The target was a transcriptional regulator from an unclassified Microbacterium, and the sequence used may represent a single domain of that protein.

Target sequence: MSRAESTDPVARLNDTFAPSVAFGLMAVLNDGADLEVETLRRIFPGDADGLRDAIRRLEAQRFVVVDRRLLRATGGDWVRTTPKGRAAFAAHLAALREIAWADEG

Its binding site, a largely helical surface with adjoining loops, faced an antibody Fv made of heavy chain (HC) and light chain (LC) variable domains.

Starting Fv: VH: QVQLVQSGAEVKKPGASVKLSCKASGYTFTDHYMNWVRQAPGQGLEWIGRINPKKGKTSYAQKFQGRATLTADESTSTAYMELSSLRSEDTAVYFCARLKRPLEPGDKDYWGQGTLVTVSS VL: DIQMTQSPSSLSASVGDRVTITCRASQSVGYLANWYQQKPGKAPKLLIYAALFLQSGVPSRFSGSGSGTDFTLTISSLQPEDFATYYCQQYYRNKLTFGQGTKVEIK

Structure prediction before any mutation:
């Protein structure tokens, strides 16, 4: 069966973005901006474990880069997306839009 | 400026039909779904269905399948909702809405002013 | 059709309180859920889209969380203008469903 013949956009969703914090991280960083982890903690309050897990999950796929400084003034680490991560997220968003905008009738 | 202007209030008897209109302006009518949502007095929001005006494709909530008919007239940029076999439970304010495109940060909802349909014997 | 069940159906709170409203979908909708505010006599106003994102022009005291089947709307510090009814709404596939609503009353 050819991948090009799948008509169900659910099959094109990337499981890496299934956790809501992982999805939200990519959305916040989408233009290649880098943000301190402390700033991300403010954007995603009350879920420090979820944020840590999402960053690790995205880094493991090389969708983000974490810049870990030896000397830190505030927050410490910085996070930015990679070209690979942005392409994967764009494909994921396209599939979500097809699901939500679908003309399945 | 995007604007949705709906037809005036209707009073109907049970068993009748009603056809409501929603005139769109300020955007390319065929580029966006038109949704219909109703709200009975003191009750919550109920989605009726939506239409793609470009192709005429529709989707309906199961509750309204077979009773509601959505149409669109591209030449007048007007969407229509017809509801048949009216009952008193169909008394509600009926809205048309151009809902925000999914995951489009620069887009927003546009709602018509609502049309009251009263069904009484 | 996917059912959306809100809790609580109503609540009373004071200005400054943190308010949390929950919504459960009968099956996974991923991130494809919105939150709406409706004041009496007005059309609904979009607050949160894609479960997490604040719509432009909405005060930052509003936030959304969740994915899949469980969604939460939070008002961090309730204001007098937040008296309203709140609805979750899913848009997975070609059909939409609203929750039954949560009425927030100011004490």

All structures and outcomes described here were computed rather than measured. Numbering is sequential along each chain and follows no antibody scheme.

In the starting model, HC loops gathered around target L96, R97 and the stretch from A100 to D103. The LC covered target I99, shared L96 and A100, and extended across F17 to S20, F23 and A27. Each design introduced one or more swaps into the incumbent, the best design up to that point, and was compared with it.

## Design 1: LC N94L

LC N94L was predicted to impair binding. The asparagine, in CDR-L3, had only grazed target A102 and E104, yet with leucine the model could not place the Fv reliably. A hydrophobic side chain may have suited this polar edge poorly, although such light contacts explained little.

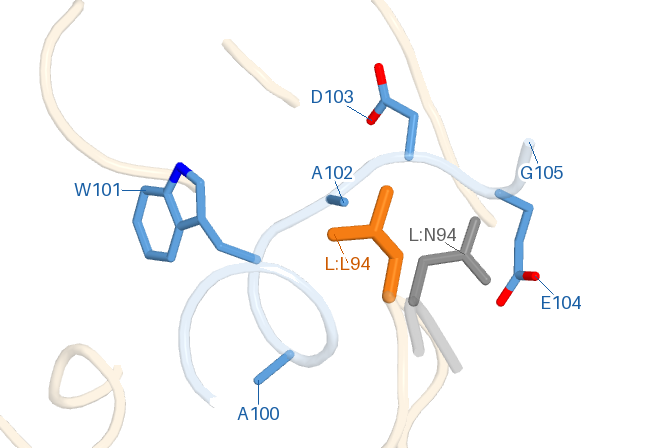
LC N94L beside target A100 to G105, with the old side chain gray, the new one orange and target residues blue, as in all close-ups. The close-ups each come from a single predicted structure, whose polar contacts are dashed; the discussion ignores those that don't recur across predictions.

## Design 2: HC N52Y + HC L103W + LC Y31T + LC Y92L

With HC N52Y + HC L103W + LC Y31T + LC Y92L, the Fv was less likely to bind, by the model. HC N52 had hydrogen-bonded to target D103, and LC Y31 to the target backbone from F17 to S20. HC L103 had rested on target L96 and R97, and LC Y92 on I99. No dependable pose emerged, and no single swap could be blamed.

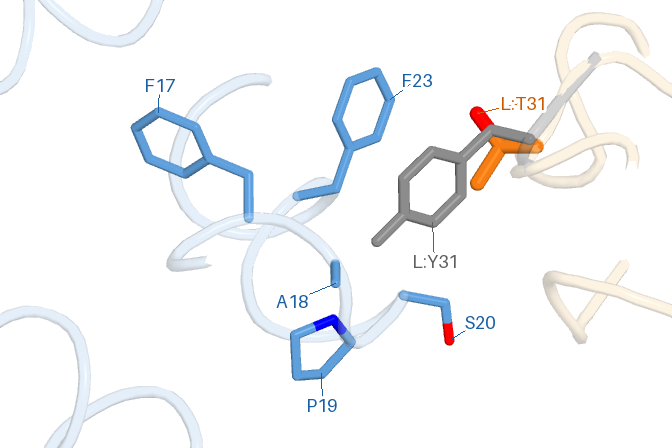
LC Y31T, laid onto the earlier design's pose, near target F17 to S20 and F23.

## Design 3: HC Y33F + HC E104D + LC Y31H + LC R93Y

The combination HC Y33F + HC E104D + LC Y31H + LC R93Y was predicted to improve binding greatly and became the incumbent. In CDR-L3, LC Y93 exchanged the arginine's salt bridge to target D8 for packing against V10, I99 and A102, keeping the backbone hydrogen bond to I99. In CDR-L1, the smaller LC H31 retained a hydrogen bond to the target backbone only at A18, and lay against A18 and F23.

HC F33, lacking the hydroxyl, no longer hydrogen-bonded to target W101 and D103 but packed against both. The shorter HC D104 lost the salt bridge to target R97. Nonpolar packing may have outweighed the lost polar bonds, but the gain belonged to the four swaps together.

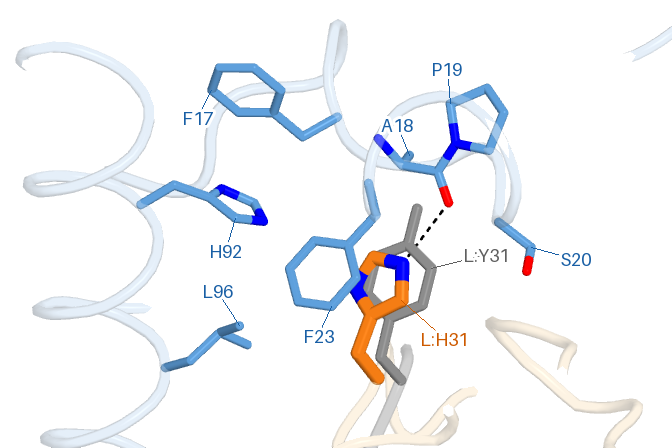
LC Y31H with target F17 to S20, F23, H92 and L96.

## Design 4: HC P102L

HC P102L made binding far less likely, by the model. This CDR-H3 proline had nestled against target R97, A100 and W101, with a backbone hydrogen bond to R97. The leucine variant had no well-defined placement. Because proline restricts the backbone, it may have shaped the loop as well as supplying contact surface.

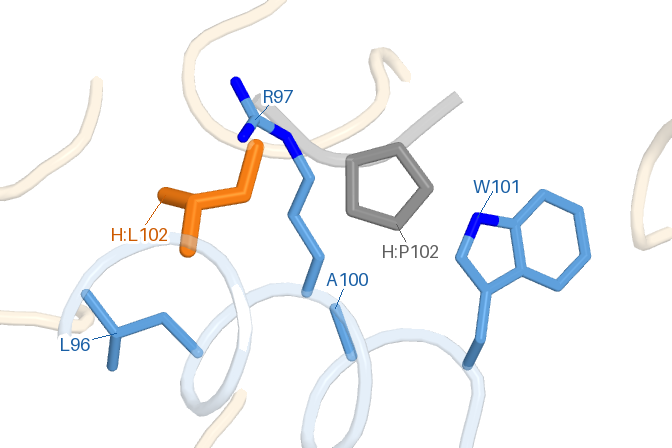
HC P102L with target L96, R97, A100 and W101.

## Design 5: HC P102V + LC Y91R

A large impairment of binding was predicted for HC P102V + LC Y91R. Both original residues had touched target A100, and the new complex could not be modelled with confidence. Losing the proline ring or bringing a charge to a nonpolar patch could each have contributed.

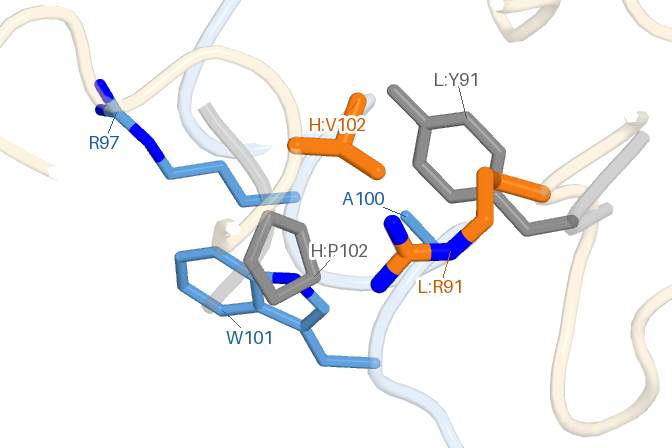
HC P102V + LC Y91R with target R97, A100 and W101.

## Design 6: LC F53V

LC F53V was predicted to impair binding severely. The CDR-L2 phenylalanine had covered target F23 and A27, and without it the pose became uncertain. Valine is also hydrophobic, but it was probably too short to span these residues on successive helical turns.

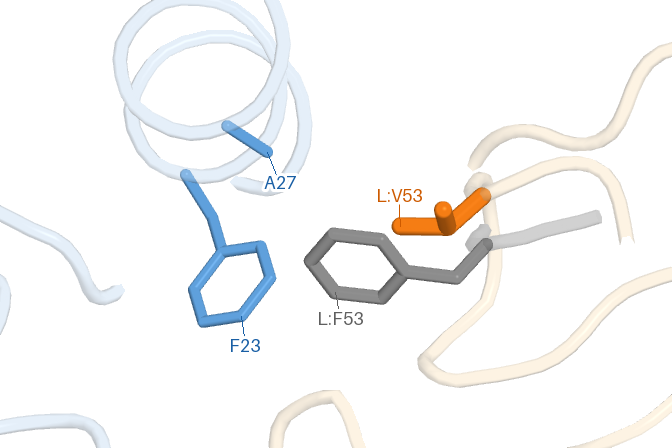
LC F53V opposite target F23 and A27.

## Design 7: HC R101E

The charge reversal HC R101E left the Fv less likely to bind, by the model. Glutamate still lay against target W101, as arginine had, but HC N52 lost both its hydrogen bond and its packing with target D103. An added negative charge may have been unwelcome near the target's acidic tail.

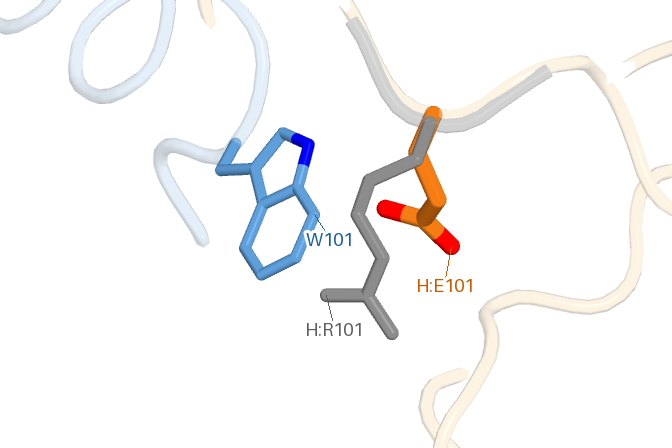
HC R101E beside target W101.

## Design 8: LC G30W

LC G30W was predicted to improve binding and was carried into the new incumbent. Glycine at this CDR-L1 position had made no persistent contact, whereas tryptophan reached target L13, N14, D15, A18 and H92. The broad indole ring presumably helped by covering unused surface and bridging two segments far apart in the target sequence.

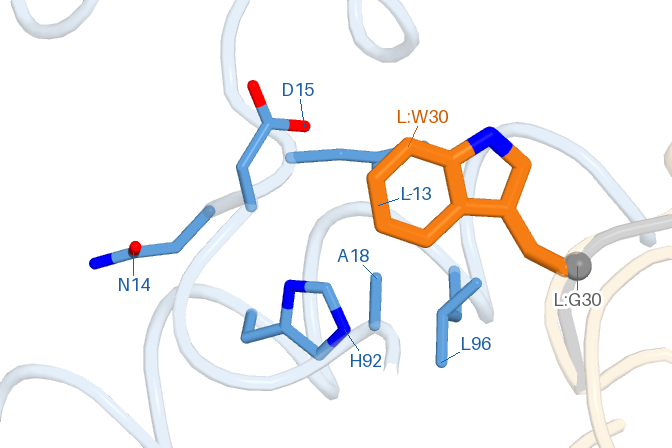
LC G30W with target L13, N14, D15, A18, H92 and L96.

## Design 9: HC P102W + HC L103M

By the model, HC P102W + HC L103M was less likely to bind than the incumbent. Proline had touched target A100 and W101, while leucine had packed against L96 and R97 and made a backbone hydrogen bond to R97. Tryptophan took over the leucine's partners, leaving methionine without a lasting contact. This suggested that the CDR-H3 tip had shifted to accommodate the larger ring.

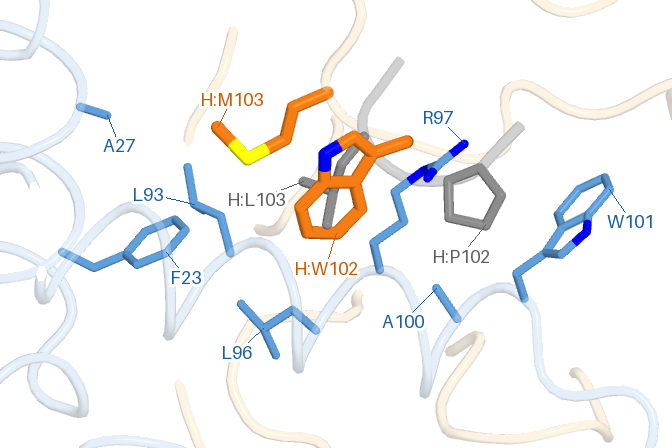
HC P102W + HC L103M with target F23, A27, L93, L96, R97, A100 and W101.

## Design 10: HC T58K + HC L103Y

HC T58K + HC L103Y sharply impaired predicted binding. HC Y103 kept the leucine's contacts and added target F23 and L93, while HC K58, in CDR-H2, lost only the threonine's glancing contact with target G105. The contacts did not explain the result, a reminder that touching more of the target need not improve a design.

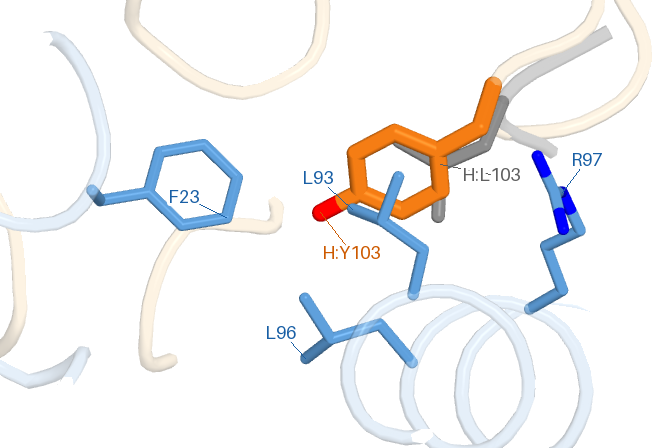
HC L103Y with target F23, L93, L96 and R97.

## Design 11: HC R101K + HC L103A

An Fv carrying HC R101K + HC L103A was much less likely to bind, by the model. Lysine preserved the contact with target W101. Alanine, however, merely brushed target R97, losing the leucine's packing against L96 and its backbone hydrogen bond to R97. Lost hydrophobic bulk was a plausible cause, though neither swap was tested alone.

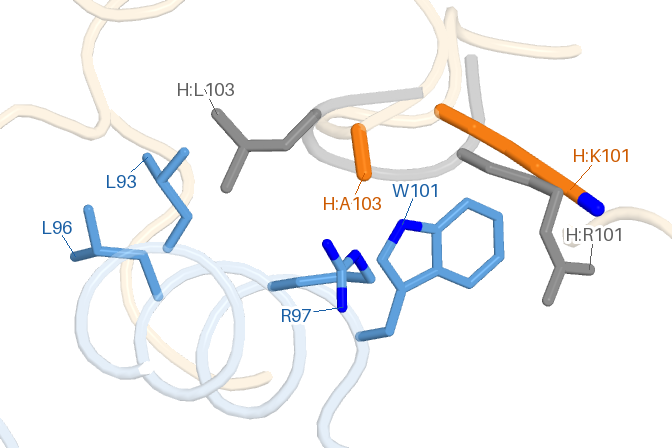
HC R101K + HC L103A with target L93, L96, R97 and W101.

## Design 12: LC Y93R

The reversion LC Y93R left predicted binding essentially unchanged, and the incumbent stood. Tyrosine, which in this incumbent packed only against target A102, gave way to an arginine that restored the salt bridge to D8. Meanwhile LC N94 lost a hydrogen bond to the backbone of target E104. These effects may have cancelled, which cautioned against crediting design 3 to this tyrosine alone.

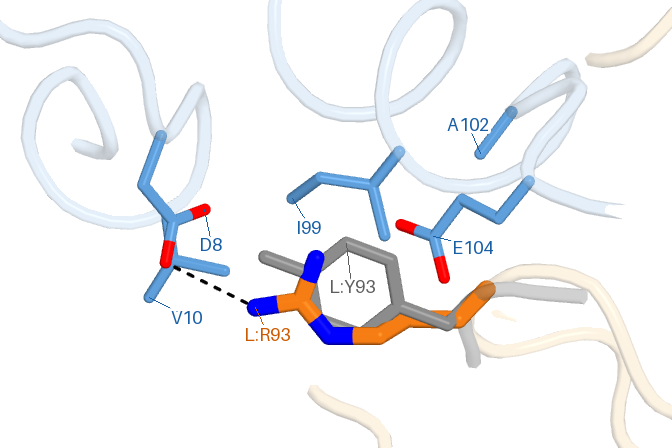
LC Y93R with target D8, V10, I99, A102 and E104.

## Design 13: LC Y92F

With LC Y92F, the Fv was about as likely to bind as before, by the model, and the swap was not kept. Either ring lay against target I99, so the hydroxyl appeared dispensable. LC Y93 gained a hydrogen bond to target D8 and LC N94 a contact with target E104, without evident benefit.

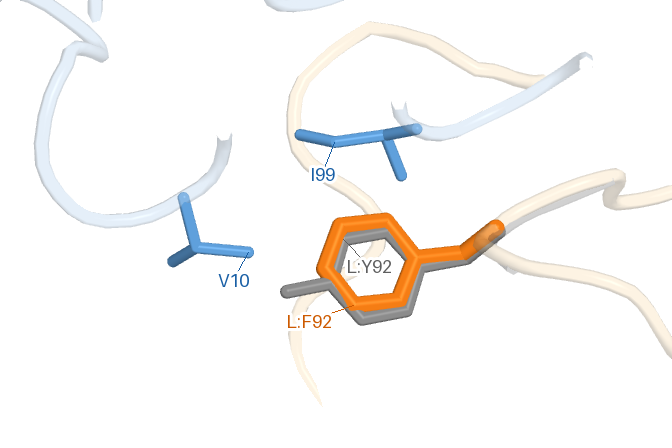
LC Y92F beside target V10 and I99.

## Design 14: LC F53Y + LC Y93F

Together, LC F53Y + LC Y93F were predicted to improve binding, and both entered the incumbent. LC Y53 kept an aromatic ring against target F23 and A27. Where tyrosine had touched only target A102, LC F93 also packed against V10 and I99 and formed a backbone hydrogen bond with I99. Neighbouring LC N94 gained contact with target E104. Removing the hydroxyl may have seated the CDR-L3 ring better on this nonpolar patch, although the two swaps were not separated.

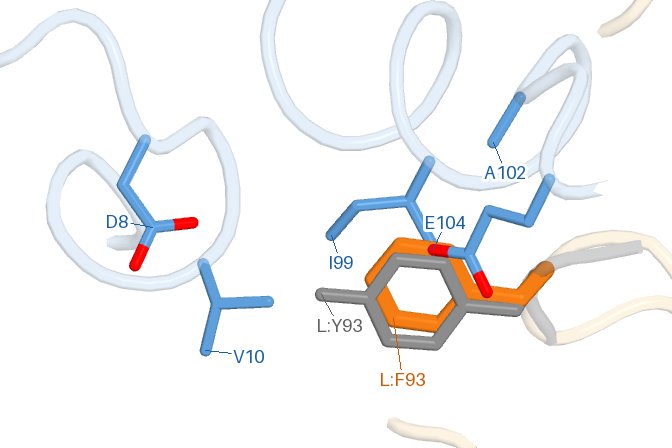
LC Y93F with target D8, V10, I99, A102 and E104.

## Design 15: HC R50Y + LC N94S

Binding became less likely, by the model, with HC R50Y + LC N94S. The CDR-H2 arginine had hydrogen-bonded to the backbone of target A102, which tyrosine scarcely reached. LC S94 replaced packing against target E104 with hydrogen bonds to the backbone of A100 and A102. Elsewhere, HC L103 gained target L93 and LC F93 lost A102. The new contacts apparently did not make up for those surrendered.

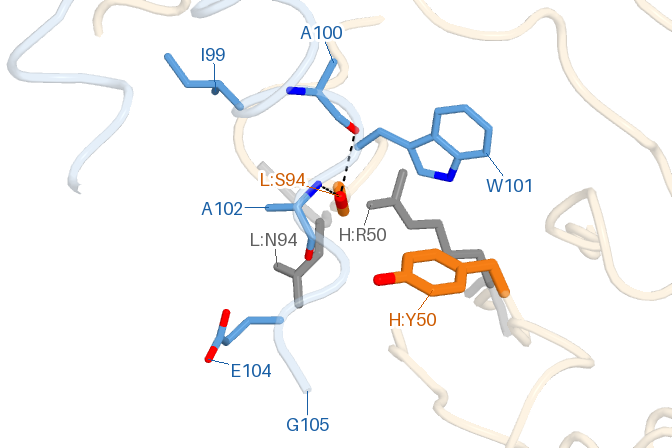
HC R50Y + LC N94S with target I99 to A102, E104 and G105.

## Design 16: HC F33A

HC F33A was predicted to impair binding. The CDR-H1 ring had lain against target W101 and D103, and alanine held neither. HC R50 and HC N52 lost their respective hydrogen bonds to target A102 and D103, and LC F93 lost its contact with A102. New salt bridges from HC R50 and HC K57 to target D103, and a contact from HC L103 to target L93, did not compensate. The ring may therefore have helped position the target's tail for its neighbours.

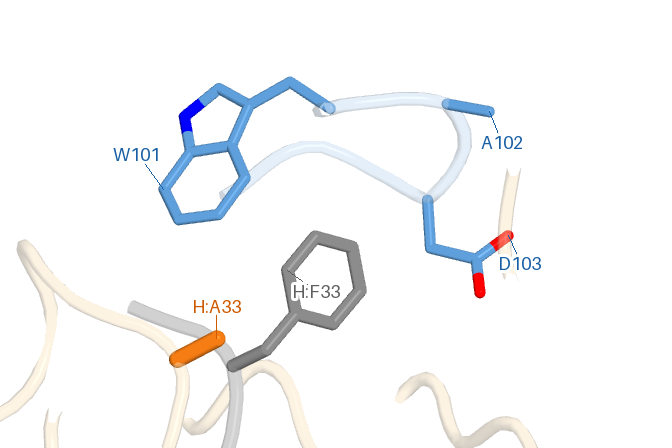
HC F33A with target W101, A102 and D103.

## Design 17: HC L103Y + LC Y53F + LC Y91G + LC Y92P

The model rated HC L103Y + LC Y53F + LC Y91G + LC Y92P far less likely to bind. The replaced residues had covered target L96 and R97, F23 and A27, A100, and I99, respectively, and no reliable pose remained. Adjacent glycine and proline could have distorted CDR-L3, but HC L103Y had also featured in the large loss of design 10, so the cause stayed unresolved.

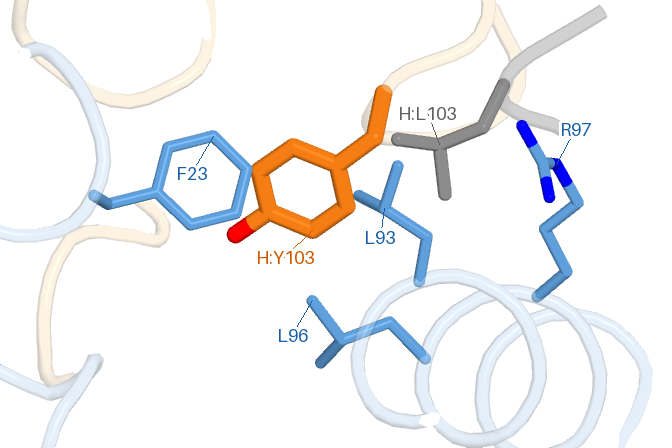
HC L103Y near target F23, L93, L96 and R97.

## Design 18: HC L103F + LC Y91N

HC L103F + LC Y91N made little difference to predicted binding, and the incumbent was retained. HC F103 lay against target L93 and L96 instead of L96 and R97, while LC N91 only skimmed target I99 and A100, where tyrosine had packed against A100. LC H31 moved its packing from target A18 to H92, LC F93 gained target P9, and HC P102 lost target R97 and W101. The interface seemed to absorb this pair by redistributing its contacts.

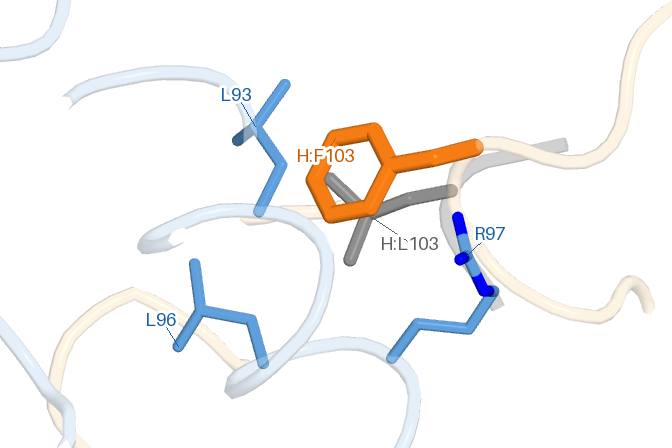
HC L103F with target L93, L96 and R97.

## The resulting Fv and the target's preferences

Design 14 was the best overall and was far more likely to bind than the starting Fv, by the model, with a confidently predicted interface. Relative to the start, it carried HC Y33F + HC E104D + LC G30W + LC Y31H + LC F53Y + LC R93F.

Final Fv: VH: QVQLVQSGAEVKKPGASVKLSCKASGYTFTDHFMNWVRQAPGQGLEWIGRINPKKGKTSYAQKFQGRATLTADESTSTAYMELSSLRSEDTAVYFCARLKRPLDPGDKDYWGQGTLVTVSS VL: DIQMTQSPSSLSASVGDRVTITCRASQSVWHLANWYQQKPGKAPKLLIYAALYLQSGVPSRFSGSGSGTDFTLTISSLQPEDFATYYCQQYYFNKLTFGQGTKVEIK

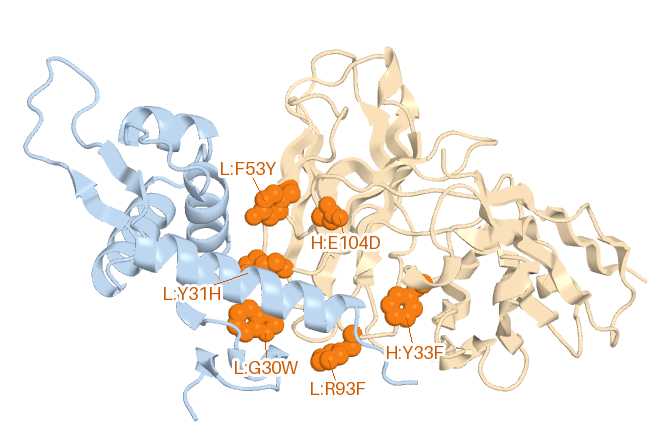
The whole final complex, with the target pale blue, the binder pale orange and side chains that differ from the start as orange spheres.

The predictions favored aromatic coverage of this target, and single swaps gave the clearest evidence. These supported tryptophan at LC 30 against target L13, N14, A18 and H92, a ring at LC 53 over target F23 and A27, and phenylalanine at HC 33 against target W101 and D103. Either tyrosine or phenylalanine served at LC 92, beside target I99. Histidine at LC 31 and phenylalanine at LC 93 were favored as parts of combinations.

At the centre, the predictions favored keeping HC P102 and a sizeable nonpolar residue at HC 103, against the target helix bearing L96 to W101. Leucine served there, and phenylalanine was tolerated alongside LC Y91N. Toward the target's acidic tail, the preferred design kept HC R101, a polar LC N94, and the hydrogen bonds from HC R50 and HC N52. The changes to avoid, by the model, were replacing the CDR-H3 proline, trimming the rings at HC 33 or LC 53 to small aliphatic side chains, and placing glutamate at HC 101 or leucine at LC 94.